Minibinder design against an NAD(P)-binding domain-containing protein

The target was an NAD(P)-binding domain-containing protein from Nitrososphaerota, possibly one domain of it.

Target sequence: MTIKNYETTILVTGATGTVGSELVKQLASSSGQSGIKAAVHSQNKADKFKQYKTVEIVNMDYSKPETVADALNKVDKLFLLTPLSYNMEEISSDLVGRAKKAKVKHIVKLSLMGSDLEPGTTFQRLHRQEEKIIEESGIPYTFLRPGTFMQNFVNFFGQTIKN

Starting binder sequence: MEEEEEEEEEEEELERLARELAEKVLEAIVEKIIEAFRNSNNSPNDLPSKIIYIRYPFEDVDPSVLRYFFLVKAPRLLKQ

Folding the sequences together gives this model.
Amino acid sequence: MTIKNYETTILVTGATGTVGSELVKQLASSSGQSGIKAAVHSQNKADKFKQYKTVEIVNMDYSKPETVADALNKVDKLFLLTPLSYNMEEISSDLVGRAKKAKVKHIVKLSLMGSDLEPGTTFQRLHRQEEKIIEESGIPYTFLRPGTFMQNFVNFFGQTIKN
Amino acid sequence: MEEEEEEEEEEEELERLARELAEKVLEAIVEKIIEAFRNSNNSPNDLPSKIIYIRYPFEDVDPSVLRYFFLVKAPRLLKQ
Repeated sequence: MTIKNYETTILVTGATGTVGSELVKQLASSSGQSGIKAAVHSQNKADKFKQYKTVEIVNMDYSKPETVADALNKVDKLFLLTPLSYNMEEISSDLVGRAKKAKVKHIVKLSLMGSDLEPGTTFQRLHRQEEKIIEESGIPYTFLRPGTFMQNFVNFFGQTIKN
Repeated sequence: MEEEEEEEEEEEELERLARELAEKVLEAIVEKIIEAFRNSNNSPNDLPSKIIYIRYPFEDVDPSVLRYFFLVKAPRLLKQ
């Protein structure tokens, strides 16, 4: 059978960032079993993805909700890394709500790297708010947290970080 | 002058080692993301939601490298 449909389609948000671009690269290299949508807000940063046959570059601008809805069309799984901003809760609520409408089956969220660090308490709260939005959506999820990573950091620096 | 060159060489080595650590952390993070997607079923009702704590190979890492990593490299891993 010569069907070119992918078994699953994964939307990678933050695709031009460090984690996102490596994720796209590894997903594209592993086989043609998954279709990959690489979400970018600027097409000129997407040239590195054009070499991959299984990658579709999609525009996603959180200030333009129609681009978010279009990017989520026919998406089965979502990797979520939302920009840190004061309006992150609004962005996350809109994105997750649209993911539910699109019948996304699984959200993998990278929570805050260093979420147990004392600096960045505001960012920790923003990430926890996004986690709550996902939990309340009913969409199955995996939250990746650097808990063991943070415990090693606490042990290394000793008394600076409190339980 | 000589002291300034030694400090620059030490900072360059620290940056290099922290970059190598950041690459290992990145690989660990991406491996867990892919594993999470691979382990998820095509049937949404069967997938248990979960929290995964990522383990990193920080054993035997020089404390100064680890400090530099946390202050300089780790924040950049989250940036879009």

All structures and effects on binding described here were computed, and none was tested by experiment.

What the first step, p.Phe37Leu + p.Arg67Glu, produced was unaltered predicted binding relative to the starting design. In the binder's first helix, Phe37 lay against target Ile10, Lys77, Leu78, Phe79 and Val108. Leucine kept Ile10, Val108 and a backbone hydrogen bond to Lys77, and reached target Leu27, so a smaller hydrophobic group apparently sufficed. In the second helix, Glu67 met target Phe157 as arginine had, despite the reversed charge. The starting design remained the current lead.

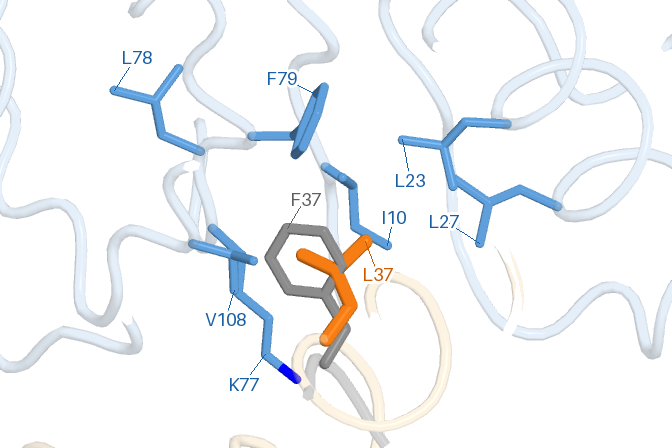
The p.Phe37Leu swap, with the old side chain in gray, the new one in orange and target residues including Ile10, Phe79 and Val108 in blue. Here and below, any dashes link polar atoms that lie close in one sampled model; the text goes by what most predictions agree on, which may be fewer bonds.

The p.Leu47Arg + p.Ala74Phe variant might well bind more tightly than the current lead, according to the prediction. Binder Ala74, in the second helix, had only grazed target Met113, whereas phenylalanine settled against Leu112, Pro146 and Phe149. Binder loop position 47 had marginal contact before and after. Covering a nonpolar patch with an aromatic ring was a plausible source of the gain, but neither swap was tried alone. Both were carried forward.

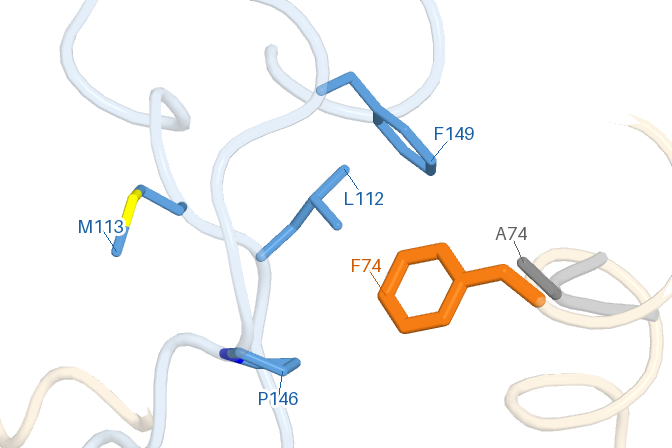
The p.Ala74Phe swap with target Leu112, Met113, Pro146 and Phe149.

Against the target, the p.Ala36Ser variant was predicted to perform on par with the current lead. Alanine and serine at this first-helix position both rested on target Val108 and Thr142. Serine adds only a hydroxyl, which the site seemed to accommodate without rewarding it. The swap was not kept.

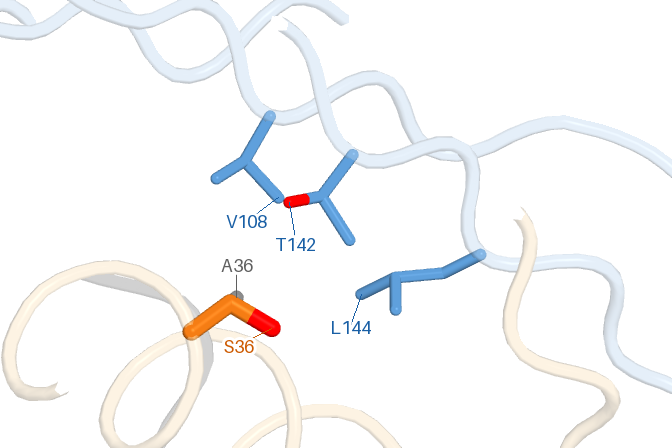
The p.Ala36Ser swap with target Val108, Thr142 and Leu144.

At the same position, p.Ala36Phe weakened modeled binding. The ring kept target Val108 but exchanged Thr142 for His106. Next door, binder Phe37 lost target Leu78 and its backbone hydrogen bond to Lys77, and binder Lys32 came off target Leu144. New contacts elsewhere did not compensate. Since serine had been tolerated, the likely problem was bulk disturbing the seating of the helix. Ala36 stayed.

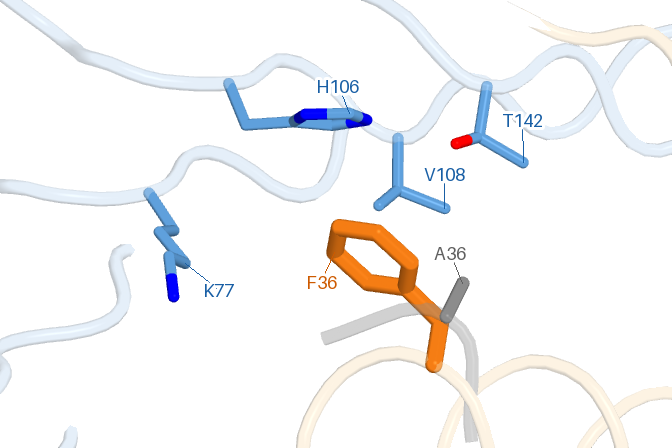
The p.Ala36Phe swap with target Lys77, His106, Val108 and Thr142.

Following p.Tyr56Leu, predicted affinity increased over that of the current lead. Binder Tyr56, in the loop after the strand, had been only brushing target Pro146 and Gly147, while leucine made firm contact with Pro146. The shorter aliphatic side chain may have fitted the proline ring better. The gain came even though binder Ile52 lost target Thr142 and binder Leu78 lost target Leu110. Leu56 joined Arg47 and Phe74 in the current lead.

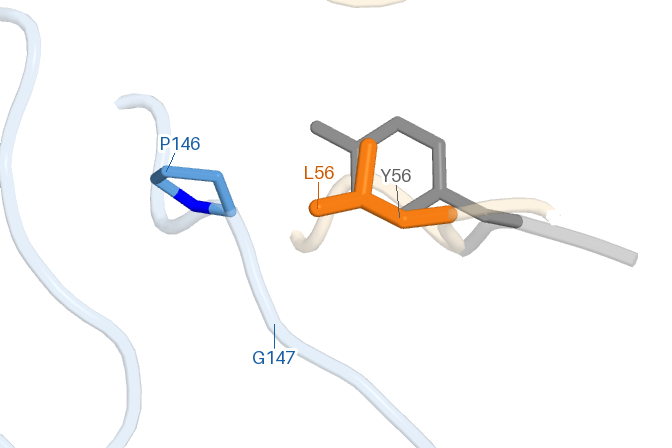
The p.Tyr56Leu swap with target Pro146 and Gly147.

Per the model, p.Asn41Asp probably left recognition of the target intact. In the loop after the binder's first helix, a hydrogen bond from Asn41 to target Lys77 became a salt bridge. Charged groups pay to shed water when they pair, which may have cancelled the added attraction. The current lead was unchanged.

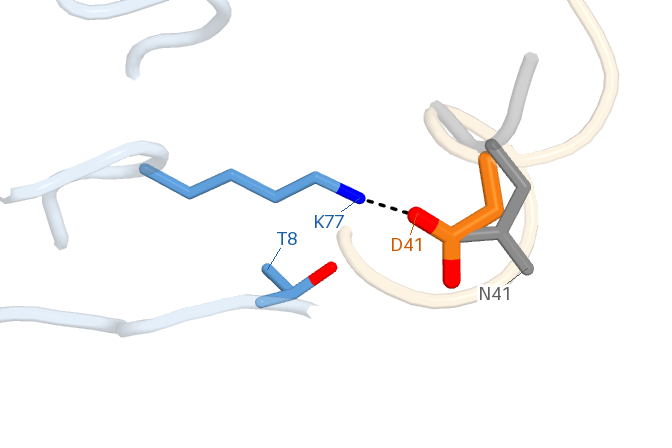
The p.Asn41Asp swap with target Thr8 and Lys77.

What p.Ile52Val produced in the computation was about the same binding. This binder strand residue formed backbone hydrogen bonds with target Phe143 and Arg145 and leaned on Leu144, and valine preserved all of that. Both side chains are beta-branched and suit a strand, so the extra carbon seemed dispensable. Ile52 was retained.

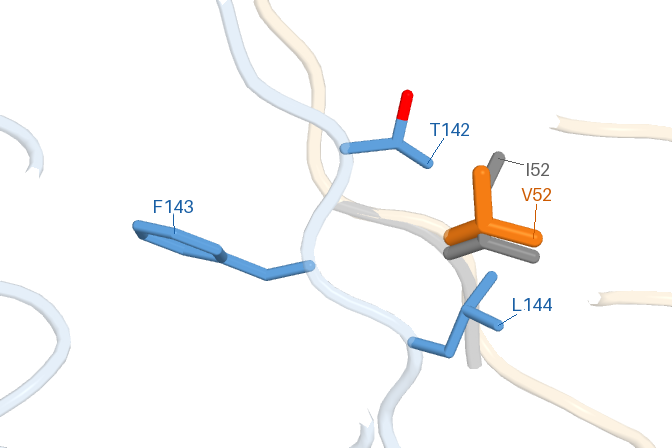
The p.Ile52Val swap with target Thr142, Phe143 and Leu144.

Taken alone, the p.Lys50Arg variant was expected to bind about as tightly as the current lead. At the start of the binder's strand, either residue paired through its backbone with target Tyr141 and Phe143. Arginine also touched target Thr142, and binder Phe74 regained contact with target Leu112, without evident benefit. The swap was not adopted.

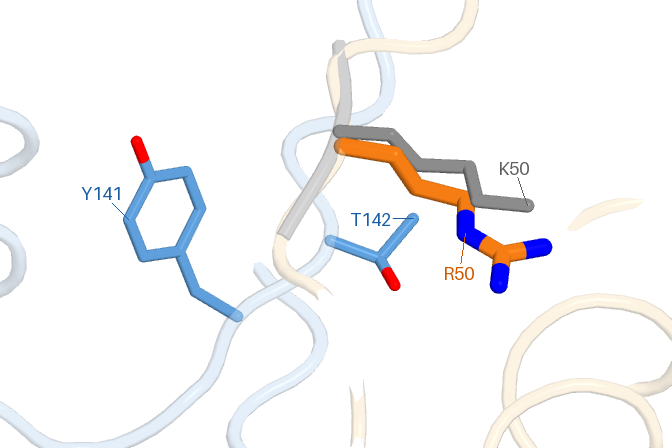
The p.Lys50Arg swap with target Tyr141 and Thr142.

The p.Pro48Lys + p.Ile51Thr variant performed on par with the current lead in the model. Binder loop position 48 stayed at the fringe of the interface, near target Tyr141. On the strand, Thr51 lay against target Phe143 and Arg145 as isoleucine had, suggesting that a more polar beta-branched residue could serve. Neither swap was carried forward.

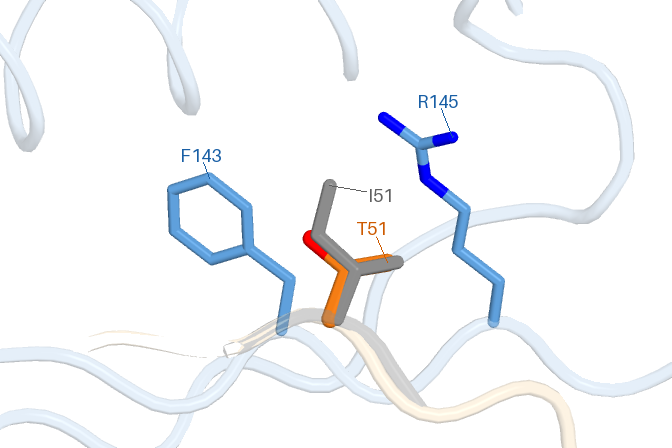
The p.Ile51Thr swap with target Phe143 and Arg145.

The next swap, p.Phe37Asn, weakened predicted binding. Asparagine kept the backbone hydrogen bond to target Lys77, added a further hydrogen bond to it and still touched Phe79, but gave up Ile10, Leu78 and Val108. Binder Ala36 also parted from target Val108 and Thr142, and binder Ser40 from target His106. A small polar amide was apparently a poor substitute for a group that could fill this hydrophobic site. Phe37 stayed.

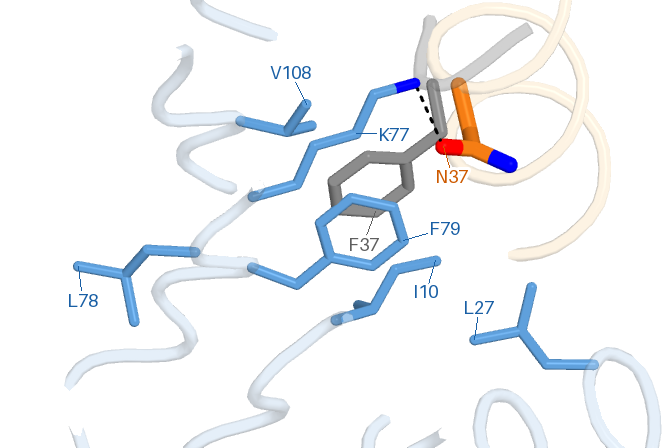
The p.Phe37Asn swap with target Ile10, Lys77, Leu78, Phe79 and Val108.

Following p.Phe37Leu, this time on its own, computed affinity was maintained at the level of the current lead. Leucine lost target Leu78 and Phe79 but held Ile10, Lys77 and Val108, along with the backbone hydrogen bond. Set beside asparagine, which is similar in size, this suggested that nonpolar character mattered more than an aromatic ring. The swap was not kept.

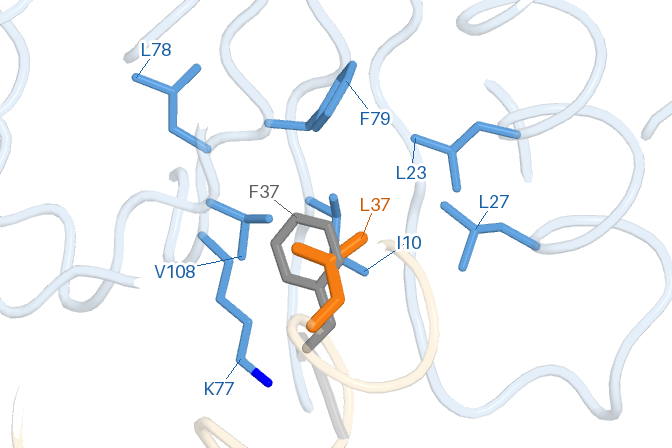
The p.Phe37Leu swap with target Ile10, Lys77, Leu78, Phe79 and Val108.

Per the model, p.Leu77Ile + p.Gln80Asn probably left target recognition as it was. In the binder's second helix, position 77 only skimmed target Thr18 and Val19 with either side chain. At the binder's C-terminus, asparagine kept target Pro83, lost Gly14 and hydrogen-bonded to the backbone of Leu81, perhaps an even trade. The current lead stood.

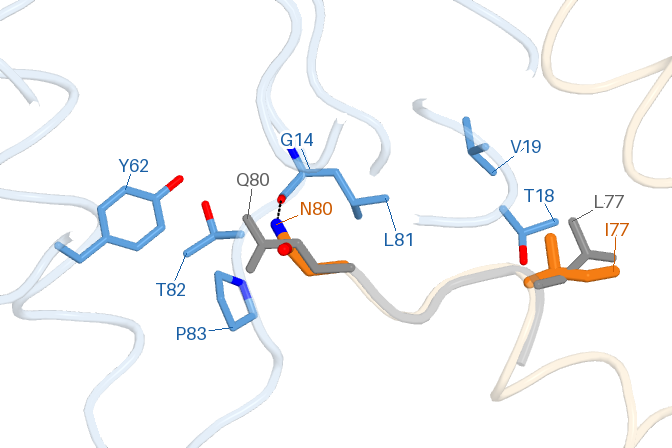
The p.Leu77Ile + p.Gln80Asn swaps with target Gly14, Thr18, Val19, Leu81 and Pro83.

What p.Ile51Thr + p.Ile52Val produced was unaltered modeled binding. Binder Thr51 still met target Phe143 and Arg145, while Val52 kept its backbone pairing with those residues and its contact with target Leu144. Trimming adjacent strand side chains together had no clear cost, consistent with a strand held largely by its backbone. Both isoleucines were retained.

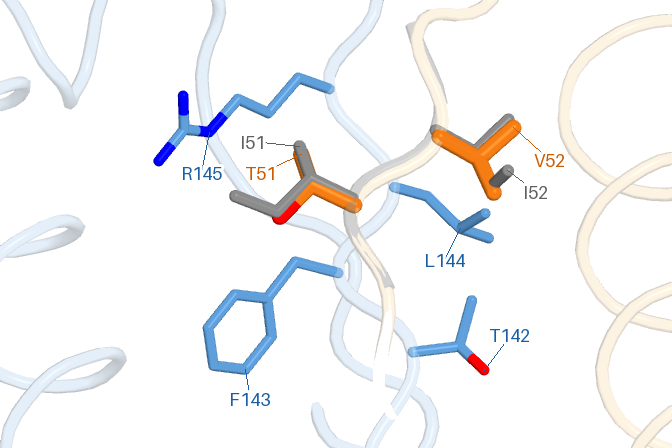
The p.Ile51Thr + p.Ile52Val swaps with target Thr142, Phe143, Leu144 and Arg145.

Taken alone, the p.Asn41Met variant might well bind as tightly as the current lead, by the model's estimate. The binder loop residue traded its hydrogen bond to target Lys77 for contact with Thr8, and binder Phe37 lost its backbone bond to that lysine too. With the aspartate result, this implied that a polar link from position 41 was optional. Asn41 stayed.

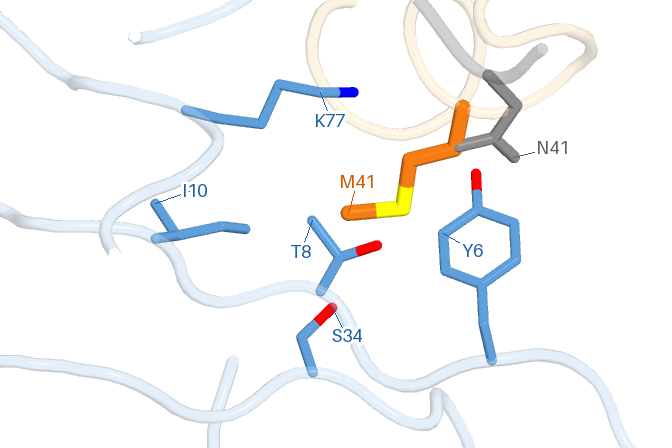
The p.Asn41Met swap with target Tyr6, Thr8, Ile10, Ser34 and Lys77.

Against the target, the p.Phe70Lys variant was predicted to perform worse than the current lead. Binder Phe70, in the second helix, had only glancing contact with target Phe157, and lysine found no lasting partner. The binder shifted on the target: its Val25 reached target Met150 and Phe153, while its Gln80 left target Gly14 and Pro83. The direct contacts hardly explained the loss, and the ring may instead have supported the binder's own fold or orientation. The swap was dropped.

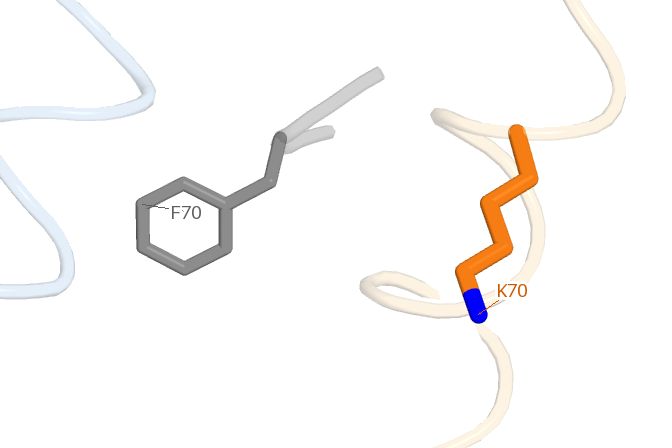
The p.Phe70Lys swap, with the old binder laid onto the new pose and no target residue close enough to be drawn.

Following p.Phe37Leu + p.Pro48Lys, predicted affinity was maintained relative to the current lead. Binder Leu37 again sat among target Ile10, Lys77 and Val108, now with Leu23 as well, and kept the backbone hydrogen bond. Binder Lys48, like the proline, scarcely reached target His106 and Tyr141. This agreed with the earlier tolerance at both positions, and neither swap was kept.

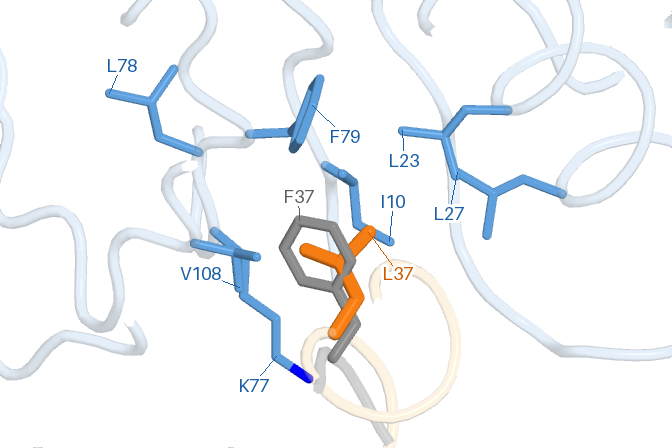
The p.Phe37Leu swap with target Ile10, Leu23, Lys77 and Val108.

Per the model, p.Leu78Phe + p.Gln80Ile probably left recognition of the target intact. Binder Leu78, in the second helix, had been loosely near target Leu81 and Leu110, and phenylalanine pressed against both and His127. Binder Ile80 kept target Gly14 and Pro83 and added Leu81. The contacts did not explain why this fuller packing brought no gain, and the swaps were not adopted.

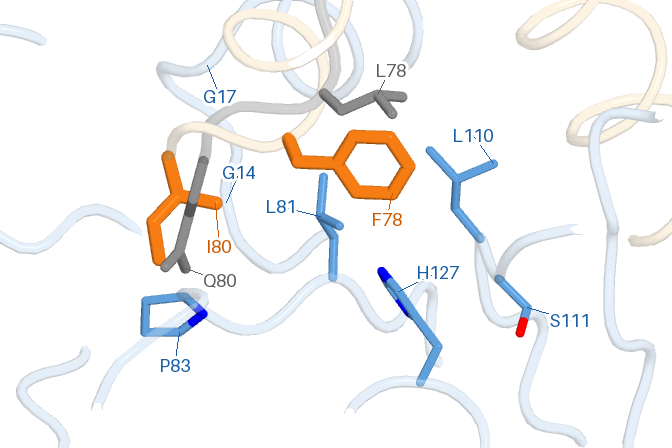
The p.Leu78Phe + p.Gln80Ile swaps with target Gly14, Leu81, Pro83, Leu110 and His127.

The best design overall carried p.Leu47Arg + p.Tyr56Leu + p.Ala74Phe. It was predicted to bind better than the starting design, and its interface was modeled with confidence. In that structure binder Arg47 rested on target Lys105 and binder Leu56 on target Pro146. Phe74 was no longer among the binder's steady contacts, a further reason not to credit it alone.

Final binder sequence: MEEEEEEEEEEEELERLARELAEKVLEAIVEKIIEAFRNSNNSPNDRPSKIIYIRLPFEDVDPSVLRYFFLVKFPRLLKQ

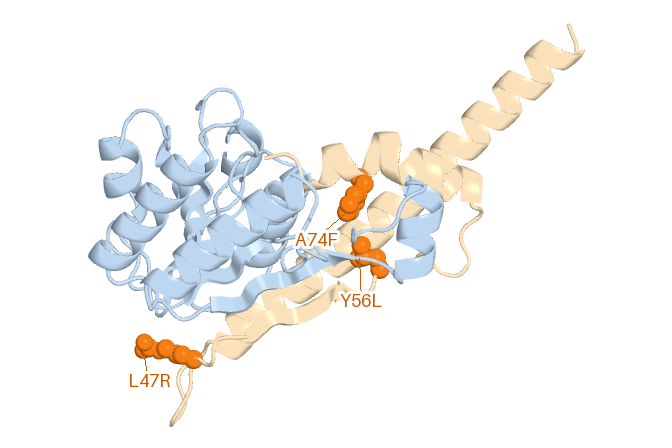
The whole final complex, with the target in pale blue, the binder in pale orange and the side chains that differ from the start as orange spheres.

The predictions favored a binder that held this target mainly through a helix and a strand. On the helix, nonpolar Leu26, Ile29, Val30, Ile33 and Ile34, none of them varied, covered a target surface that included Val19, Leu23, Phe79, Leu110 and Leu144. Binder position 37 called for a sizeable hydrophobic side chain, phenylalanine or leucine, against target Ile10 and Val108. Position 36 called for a small one, alanine or serine, facing target Val108 and Thr142.

On the strand, binder positions 50, 52 and 54 paired through their backbones with target Tyr141, Phe143, Arg145 and Gly147. The models accepted lysine or arginine at 50 and smaller beta-branched residues at 51 and 52. They preferred leucine to tyrosine at binder position 56, beside target Pro146, and favored binder Arg47 and Phe74 as a pair.

The changes to avoid in the binder, by these predictions, were a bulky ring at 36, a small polar residue at 37 and lysine in place of Phe70. A salt bridge from position 41 or extra hydrophobic contact at the C-terminus was tolerated but brought no predicted advantage.